Substitutions in an antibody Fv modelled against an antitoxin protein

The target is an antitoxin Xre/MbcA/ParS-like toxin-binding domain-containing protein from Pseudomonadota.

Target sequence: MTSNEDITSLTALVQRMVDESGNPQGFDARAWLDHWLVSAVPALGGRRPLDVLKEPAGLDLLRGVLLNAQSGTFS

Starting antibody Fv: VH: DVQLVESGGGLVQPGGSLRLSCTVSGIDVSYNAFTWVRQAPGKGLEYIGYITPLNYTKYADSVKGRFTISKDTSKNTVYLQMNSLRAEDTAVYYCARYDYYEPEFDLWGQGTLVTVSS VL: DIQMTQSPSTLSASVGDRVTITCQSSQNVYNNNRLSWYQQKPGKAPKLLIYWATTLQSGVPSRFSGSGSGTEFTLTISSLQPDDFATYYCAGYFSGLVATFGQGTKLEIK

Predicted complex (target, then binder):
């Protein structure tokens, strides 16, 4: 079951990565994340991150996937 | 086959309330984002707001504080709760599926008419 | 406030004509390319034609094309067909997930 704390944590990570790119452009990290969580992600073998988040250590896996992303991924 | 069907429109007095429904088939409202757009008679399109898969919402300034978007995943339905209605809210109200990564408003319902009049 | 202004407001043309409709935004759209074009016929919901300024939606005839970036965009119909007489709207995406529509361009038979 996805917790609000997990969503808040991932949102903060996404926002921080965009801010550190030097190009935040009015980016809405929560809206971006909500869509990413339900998308088929190649780095997850085509699974949705929302389903991965239900697994033990799923939050850590998703953090790793996001940290491995290039800054342009958030556009 | 994906369909969006709006219902709940009708005649309402100024200051009144009305709830519109957007019944969705063929896709799961839990995994999709939706928007409401309205069109006053003989006028152009006006964006109202959206709801994301995890219930994040955002509204146009013209309706903020008066309108609320919500959903019931057990009924696969998106709602527009309209309060403190005014004559300028008279319009056909459309729901549409919204895709953040690929084009917005790619699938629309047929619309439901709301008339606000004494 | 963000303003989306379409030109012209009404356009009269004949079958076979090449027509252009422009959309001008008071601010850059998101990523300079988040602009869509919609077609609407009386009594019907709008239909998406073009997204990201230039990409043709699936099932839309190739006579439709989009161009532009930043604050100025153009919808072109290379050879009008009878089915193309309708009202056209641009929709710009700026911040968050909220779009702003242009006022519309009514394309009428001459």
């Amino acid at each position: 079951m996805t917790s609000n704390e997990d969503i808040t944590s991932l949102t903060a990570l996404v926002q921080r990565m965009v801010d550190e790119s030097g190009n935040p452009q009015g980016f809405d990290a929560r809206a971006w994340l909500d869509h990413w969580l339900v998308s088929a992600v190649p780095a997850l073998g085509g699974r949705r991150p929302l389903d991965v988040l239900k697994e033990p250590a799923g939050l850590d896996l998703l953090r790793g996937v996001l940290l491995n992303a290039q800054s342009g991924t958030f556009s | 086959d994906v369909q969006l069907v709006e219902s709940g429109g009708g005649l309402v007095q100024p200051g009144g309330s009305l709830r519109l429904s957007c019944t969705v088939s063929g896709i799961d409202v839990s995994y999709n984002a939706f928007t409401w757009v309205r069109q006053a008679p003989g006028k152009g399109l006006e964006y109202i707001g959206y709801i994301t898969p995890l219930n994040y919402t955002k509204y146009a300034d013209s309706v903020k504080g008066r309108f609320t978007i919500s959903k019931d995943t057990s009924k696969n339905t998106v709602y527009l709760q309209m309060n403190s209605l005014r004559a300028e809210d008279t319009a056909v109200y459309y729901c549409a599926r919204y895709d953040y990564y690929e084009p917005e408003f790619d699938l629309w319902g047929q619309g439901t008419l709301v008339t606000v009049s004494s | 406030d963000i303003q989306m202004t379409q030109s012209p407001s009404t356009l009269s043309a004949s079958v076979g004509d090449r027509v252009t409709i422009t959309c001008q935004s008071s601010q850059n759209v998101y990523n300079n390319n988040r602009l869509s074009w919609y077609q609407q016929k009386p009594g019907k919901a709008p239909k998406l034609l073009i997204y990201w300024a230039t990409t043709l939606q699936s099932g839309v005839p190739s006579r439709f094309s989009g161009s532009g970036s930043g604050t100025e965009f153009t919808l072109t119909i290379s050879s009008l067909q009878p089915d193309d007489f309708a009202t056209y709207y641009c929709a710009g995406y700026f911040s968050g997930l909220v779009a702003t529509f242009g006022q519309g361009t009514k394309l009428e038979i001459k």

All structures and binding changes here are computational predictions, not observations.

Round 1 tries heavy-chain Y56F (numbering is sequential along each chain), which removes the hydroxyl from a CDR-H2 tyrosine. The starting antibody cannot be placed reliably on the target, so what Tyr56 touches is unknown. The verdict is a predicted loss, and the starting design remains the parent sequence. The variant's placement is uncertain too. The hydroxyl may be useful, but no contact demonstrates that here.

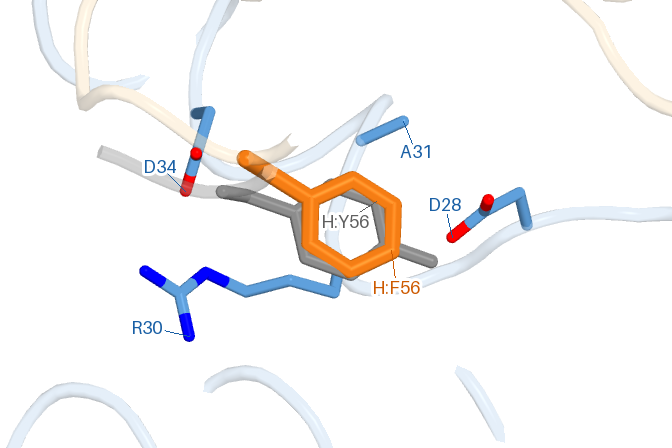
Heavy-chain Y56F with target Asp28, Arg30, Ala31 and Asp34, showing the old side chain in gray, the new one in orange and target residues in blue. Only one of the repeated predictions is pictured each time, with dashes for its possible hydrogen bonds; only those that persist from model to model count as bonds in the text.

Round 2, heavy-chain P53F, replaces a CDR-H2 proline of unknown contacts with a large aromatic residue. Following this substitution, the target is expected to be bound less well than by the parent sequence. No dependable pose emerges. Proline restricts the backbone, so one possibility is that the loop needs it to hold its shape.

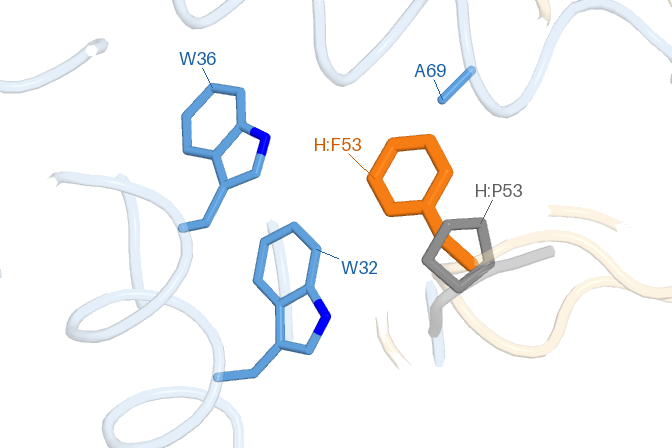
Heavy-chain P53F with target Trp32, Trp36 and Ala69, the parent overlaid on the variant's pose.

Round 3 exchanges a CDR-H2 ring for a flexible thioether with heavy-chain Y50M. Tyr50 has no established partners. The modelled interface is likely worse than that of the parent sequence. With neither antibody settled on the target, contacts cannot explain why.

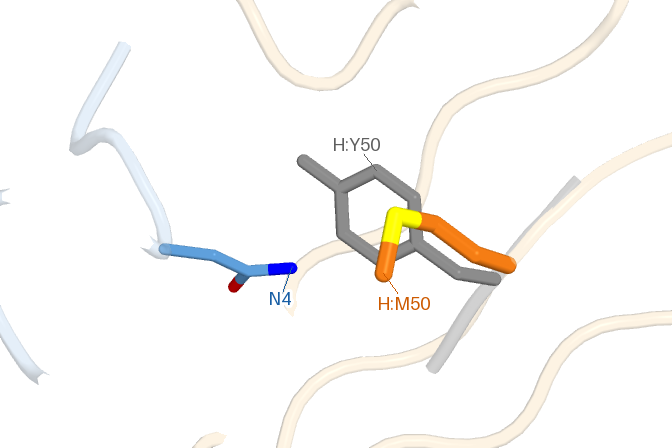
Heavy-chain Y50M with target Asn4, the parent overlaid on the variant's pose.

Round 4 combines heavy-chain Y56N in CDR-H2 with heavy-chain Y100V in CDR-H3, replacing two tyrosines whose contacts are undetermined. Here's what the pair does: it lowers predicted affinity. The binding mode stays unresolved. Losing two broad aromatic surfaces could be costly, but the effects cannot be separated.

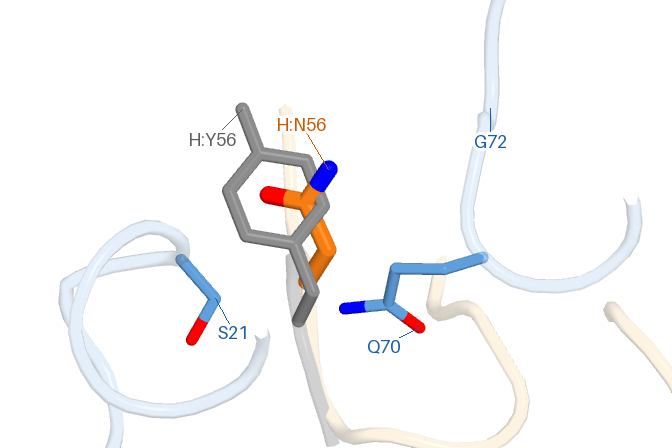
Heavy-chain Y56N with target Ser21, Gln70 and Gly72, the parent overlaid on the variant's pose.

Round 5 returns to the CDR-H2 proline with heavy-chain P53I. This yields a binder predicted to grip the target less firmly than the parent sequence, again without a trustworthy placement. Both an aromatic and a branched aliphatic replacement fall short, which suggests that proline's geometry matters more than added hydrophobic bulk.

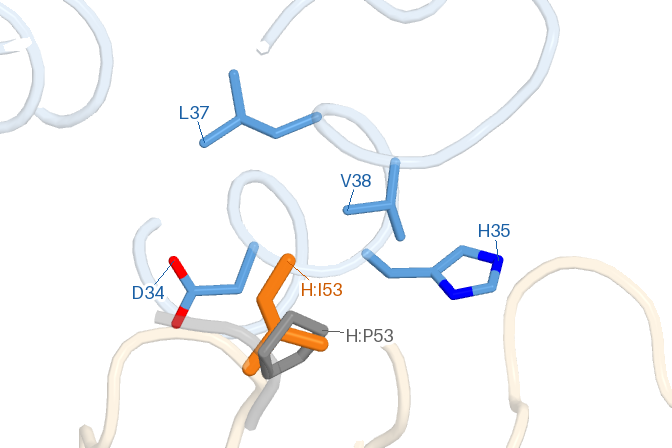
Heavy-chain P53I with target Asp34, His35, Leu37 and Val38.

Round 6, heavy-chain Y56S, keeps a hydroxyl in CDR-H2 but discards the ring. The computed verdict is a loss. There are no reliable contacts to compare, though the phenylalanine and serine results together suggest that neither ring nor hydroxyl alone can stand in for tyrosine.

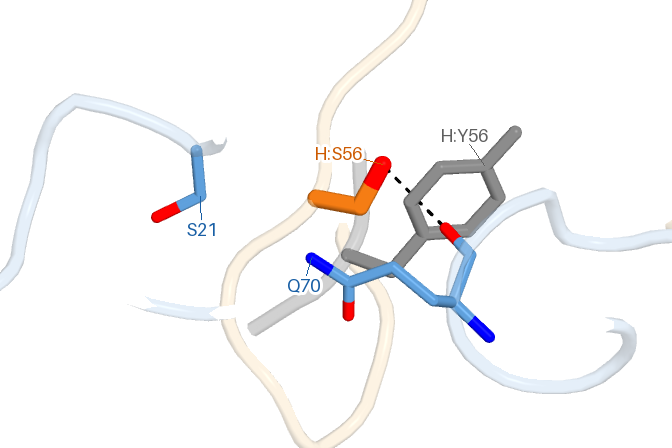
Heavy-chain Y56S with target Ser21 and Gln70, the parent overlaid on the variant's pose.

Round 7 pairs heavy-chain T52L in CDR-H2 with light-chain R34E in CDR-L1. Neither original residue has a known partner. After these substitutions, the model expects the target to be held more weakly than by the parent sequence. The pose remains doubtful, and the cause could be the lost hydroxyl, the extra bulk or the charge reversal.

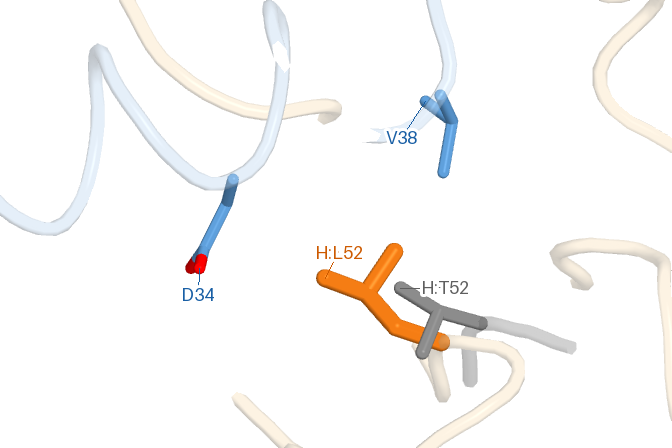
Heavy-chain T52L with target Asp34 and Val38, the parent overlaid on the variant's pose.

Round 8, heavy-chain L54V, shortens a hydrophobic CDR-H2 side chain whose surroundings are uncertain. The predicted interface is likely poorer than the parent's. Valine has less reach than leucine, but without a credible pose that explanation is only a guess.

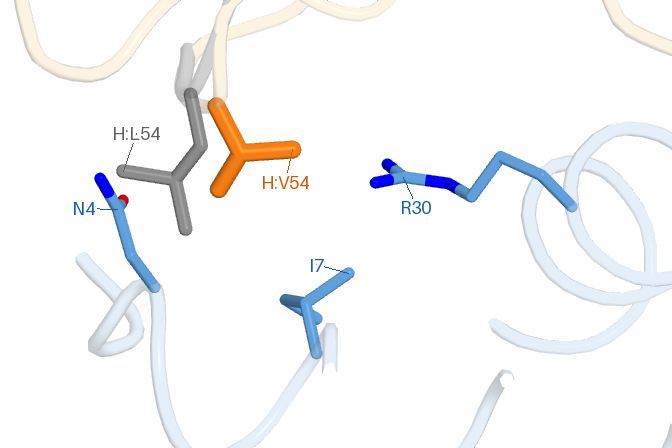
Heavy-chain L54V with target Asn4, Ile7 and Arg30, the parent overlaid on the variant's pose.

Round 9 tests heavy-chain T52V, swapping the CDR-H2 threonine's hydroxyl for a methyl at nearly constant size. Its effect is to reduce computed affinity, so the starting design is still the parent sequence. Contacts remain unassignable. Leucine and valine both lack the hydroxyl, which hints that this position needs a hydrogen-bonding group.

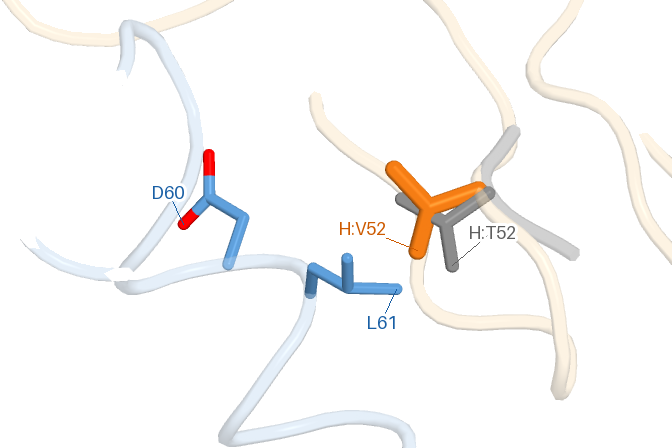
Heavy-chain T52V with target Asp60 and Leu61, the parent overlaid on the variant's pose.

Round 10, light-chain Y30M, replaces a CDR-L1 tyrosine of unknown contacts with methionine. The resulting binder grips the target more firmly in the model and becomes the parent sequence. The complex now has a credible pose, with light-chain Met30 resting against target Gly26. A slim, flexible side chain may fit the exposed backbone around a glycine more easily than a rigid ring does.

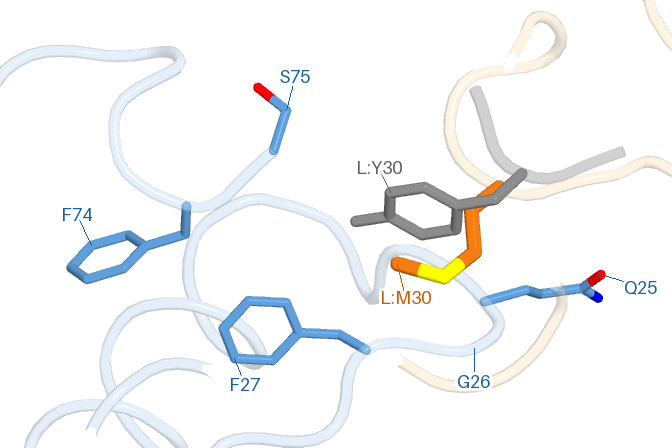
Light-chain Y30M with target Gln25, Gly26, Phe27, Phe74 and Ser75.

Round 11 combines heavy-chain E104G in CDR-H3 with light-chain G96N in CDR-L3. Glu104 has no persistent contact with the target, while Gly96 shares a backbone-to-backbone hydrogen bond with target Gly26. The verdict is a large predicted gain, and both substitutions carry forward.

Light-chain Asn96 hydrogen bonds to the backbone of target Asp28 and lies against Asp28 and Ala31. Its neighbor, light-chain Ser95, picks up a hydrogen bond to the target Gly26 backbone. Short polar side chains plausibly suit this loop because its main-chain groups are available as partners. Heavy-chain Gly104 makes no lasting contact, but it could help by relaxing CDR-H3 or removing a negative charge from an antibody facing acidic residues. Neither substitution can take sole credit.

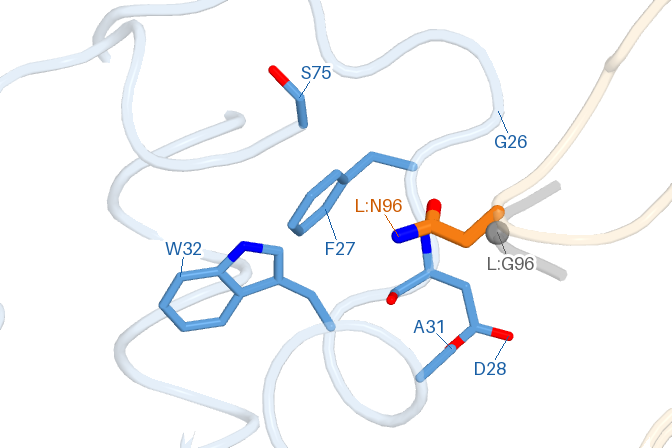
Light-chain G96N with target Gly26, Phe27, Asp28, Ala31, Trp32 and Ser75.

Round 12 tries heavy-chain Y56Q. In the current parent sequence, this CDR-H2 tyrosine hydrogen bonds to target Asp28 and nestles against Asp28, Arg30 and Ala31. Following the substitution, the target is predicted to be bound far worse, so Tyr56 stays. The variant can no longer be placed with confidence. Glutamine can form hydrogen bonds, but it probably cannot replace a flat ring that both covers a helix surface and positions a hydroxyl. That reading also fits the phenylalanine, serine and asparagine variants.

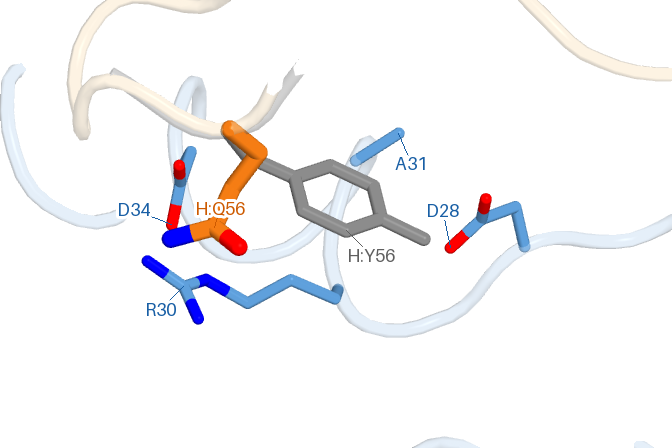
Heavy-chain Y56Q with target Asp28, Arg30, Ala31 and Asp34, the variant overlaid on the parent's pose.

Round 13 pairs heavy-chain Y31F in CDR-H1 with light-chain N28F in CDR-L1. Tyr31 leans on target Val38 and Arg48, and Asn28 is linked to target Gln25 by a backbone hydrogen bond. The computed interface is likely worse than that of the parent sequence, and neither substitution is kept. Heavy-chain Phe31 retains the same partners, whereas light-chain Phe28 has no stable contact. That makes the light-chain change the more obvious suspect, although it is not tested alone.

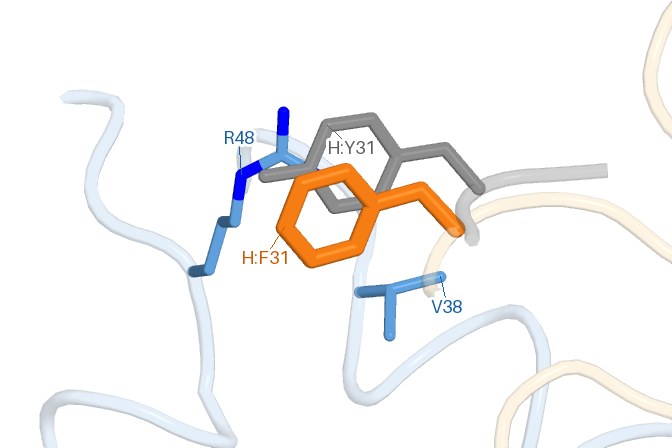
Heavy-chain Y31F with target Val38 and Arg48.

Round 14, heavy-chain Y101D, replaces a CDR-H3 tyrosine that lies against target His35 and hydrogen bonds to target Ser39. Here's what it does to the binder: it raises predicted affinity, and it joins the parent sequence. Asp101 only grazes His35, and the bond to Ser39 is gone, so the contacts do not explain the gain. A smaller, more water-friendly residue might ease crowding in the loop, but that is speculation.

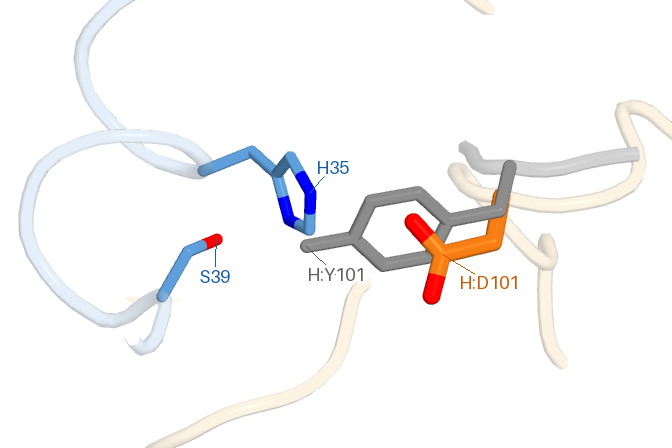
Heavy-chain Y101D with target His35 and Ser39.

Round 15 makes light-chain L97I in CDR-L3, where leucine just brushes target Ala31. This yields a binder expected to hold the target more firmly than the parent sequence, and it is carried forward. Ile97 touches Ala31 just as lightly, but light-chain Met30 now sits against target Phe27. The benefit may be indirect, with branching closer to the backbone adjusting how the light-chain loops meet the target.

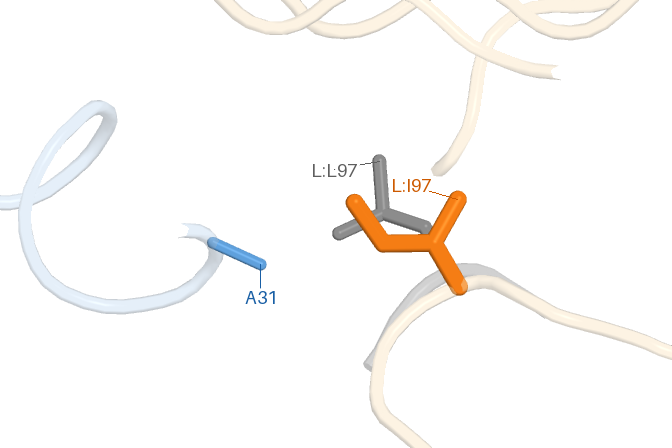
Light-chain L97I with target Ala31.

Round 16 tries light-chain N96R. This CDR-L3 asparagine hydrogen bonds to the target Asp28 backbone and contacts Asp28 and Ala31. The modelled verdict is a large loss, so Asn96 is retained.

Arg96 reaches instead to target Trp32 and the backbone of target Ser75, and light-chain Asn31 also meets Ser75. Meanwhile, heavy-chain Pro53 loses contact with target Asp34, heavy-chain Tyr100 loses its hydrogen bond to the target Ala31 backbone, and light-chain Met30 leaves target Phe27. Accommodating the long arginine probably shifts the whole interface, costing more than its new contacts return.

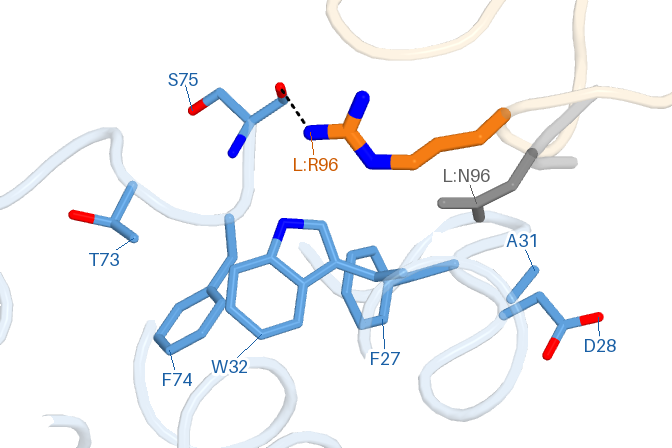
Light-chain N96R with target Phe27, Asp28, Ala31, Trp32, Thr73, Phe74 and Ser75.

Round 17 tests light-chain S95R, replacing the CDR-L3 serine that hydrogen bonds to the target Gly26 backbone. With this substitution, the target is predicted to be bound less well than by the parent sequence, which stays unchanged. Arg95 still rests against Gly26 but lacks the hydrogen bond. Serine's short reach likely puts a donor where arginine cannot easily place one.

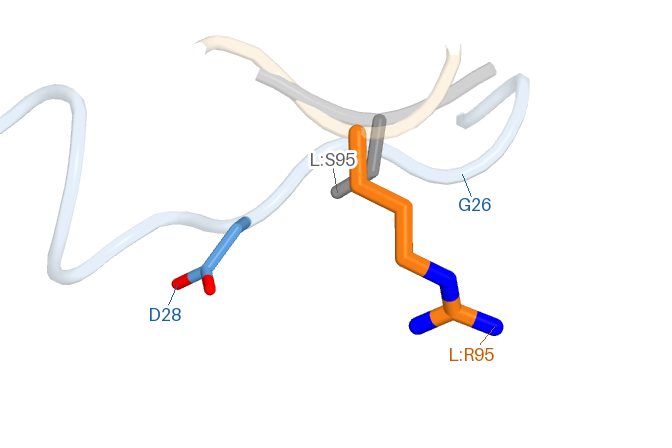
Light-chain S95R with target Gly26 and Asp28.

The best design overall comes from round 15 and carries heavy-chain Y101D and E104G with light-chain Y30M, G96N and L97I. It is predicted to bind far better than the starting antibody, and its interface is modelled with confidence.

Final sequence: VH: DVQLVESGGGLVQPGGSLRLSCTVSGIDVSYNAFTWVRQAPGKGLEYIGYITPLNYTKYADSVKGRFTISKDTSKNTVYLQMNSLRAEDTAVYYCARYDYDEPGFDLWGQGTLVTVSS VL: DIQMTQSPSTLSASVGDRVTITCQSSQNVMNNNRLSWYQQKPGKAPKLLIYWATTLQSGVPSRFSGSGSGTEFTLTISSLQPDDFATYYCAGYFSNIVATFGQGTKLEIK

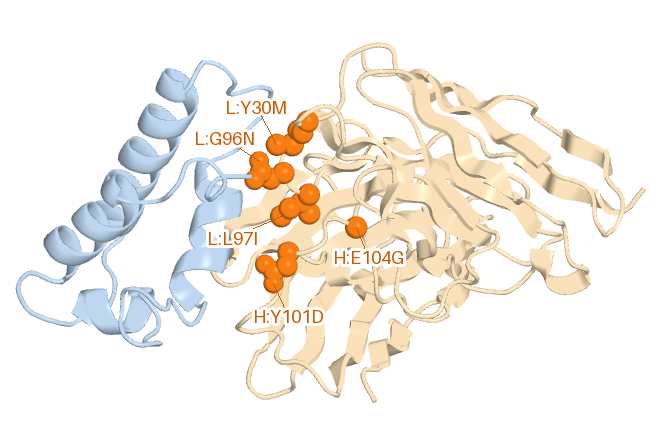
The whole final complex, with the target in pale blue, the antibody in pale orange and side chains that differ from the start as orange spheres.

Along the target loop from Gln25 to Asp28, the predictions favor compact polar residues and hydrogen bonds involving the backbone. Light-chain Asn28, Ser95 and Asn96 engage target Gln25, Gly26 and Asp28 respectively, while the flexible, hydrophobic light-chain Met30 covers target Phe27. Target Asp28 is a hub, since it also forms a salt bridge with heavy-chain Lys58 and a hydrogen bond with heavy-chain Tyr56. That tyrosine extends over target Arg30 and Ala31 and appears to need both its ring and its hydroxyl.

On the neighboring helical surface, the predictions favor keeping the original heavy-chain contacts in CDR-H1 and CDR-H2. Thr52 offers a small hydrogen-bonding side chain to target Asp34, Pro53 fits against target Asp34 and Val38, and Leu54 has the hydrophobic reach for target Leu37 and Leu50. Heavy-chain Tyr31 lays a ring on target Val38 and Arg48, and heavy-chain Tyr100 meets target His35 while bonding to the Ala31 backbone. At the margins, the model prefers heavy-chain Asp101 to tyrosine and light-chain Ile97 to leucine, although neither touches the target much.

The predictions argue against replacing heavy-chain Tyr50, Pro53 or Tyr56, making heavy-chain Thr52 hydrophobic, shortening heavy-chain Leu54, or putting arginine at light-chain positions 95 or 96, where short polar side chains appear to fit the target's backbone better.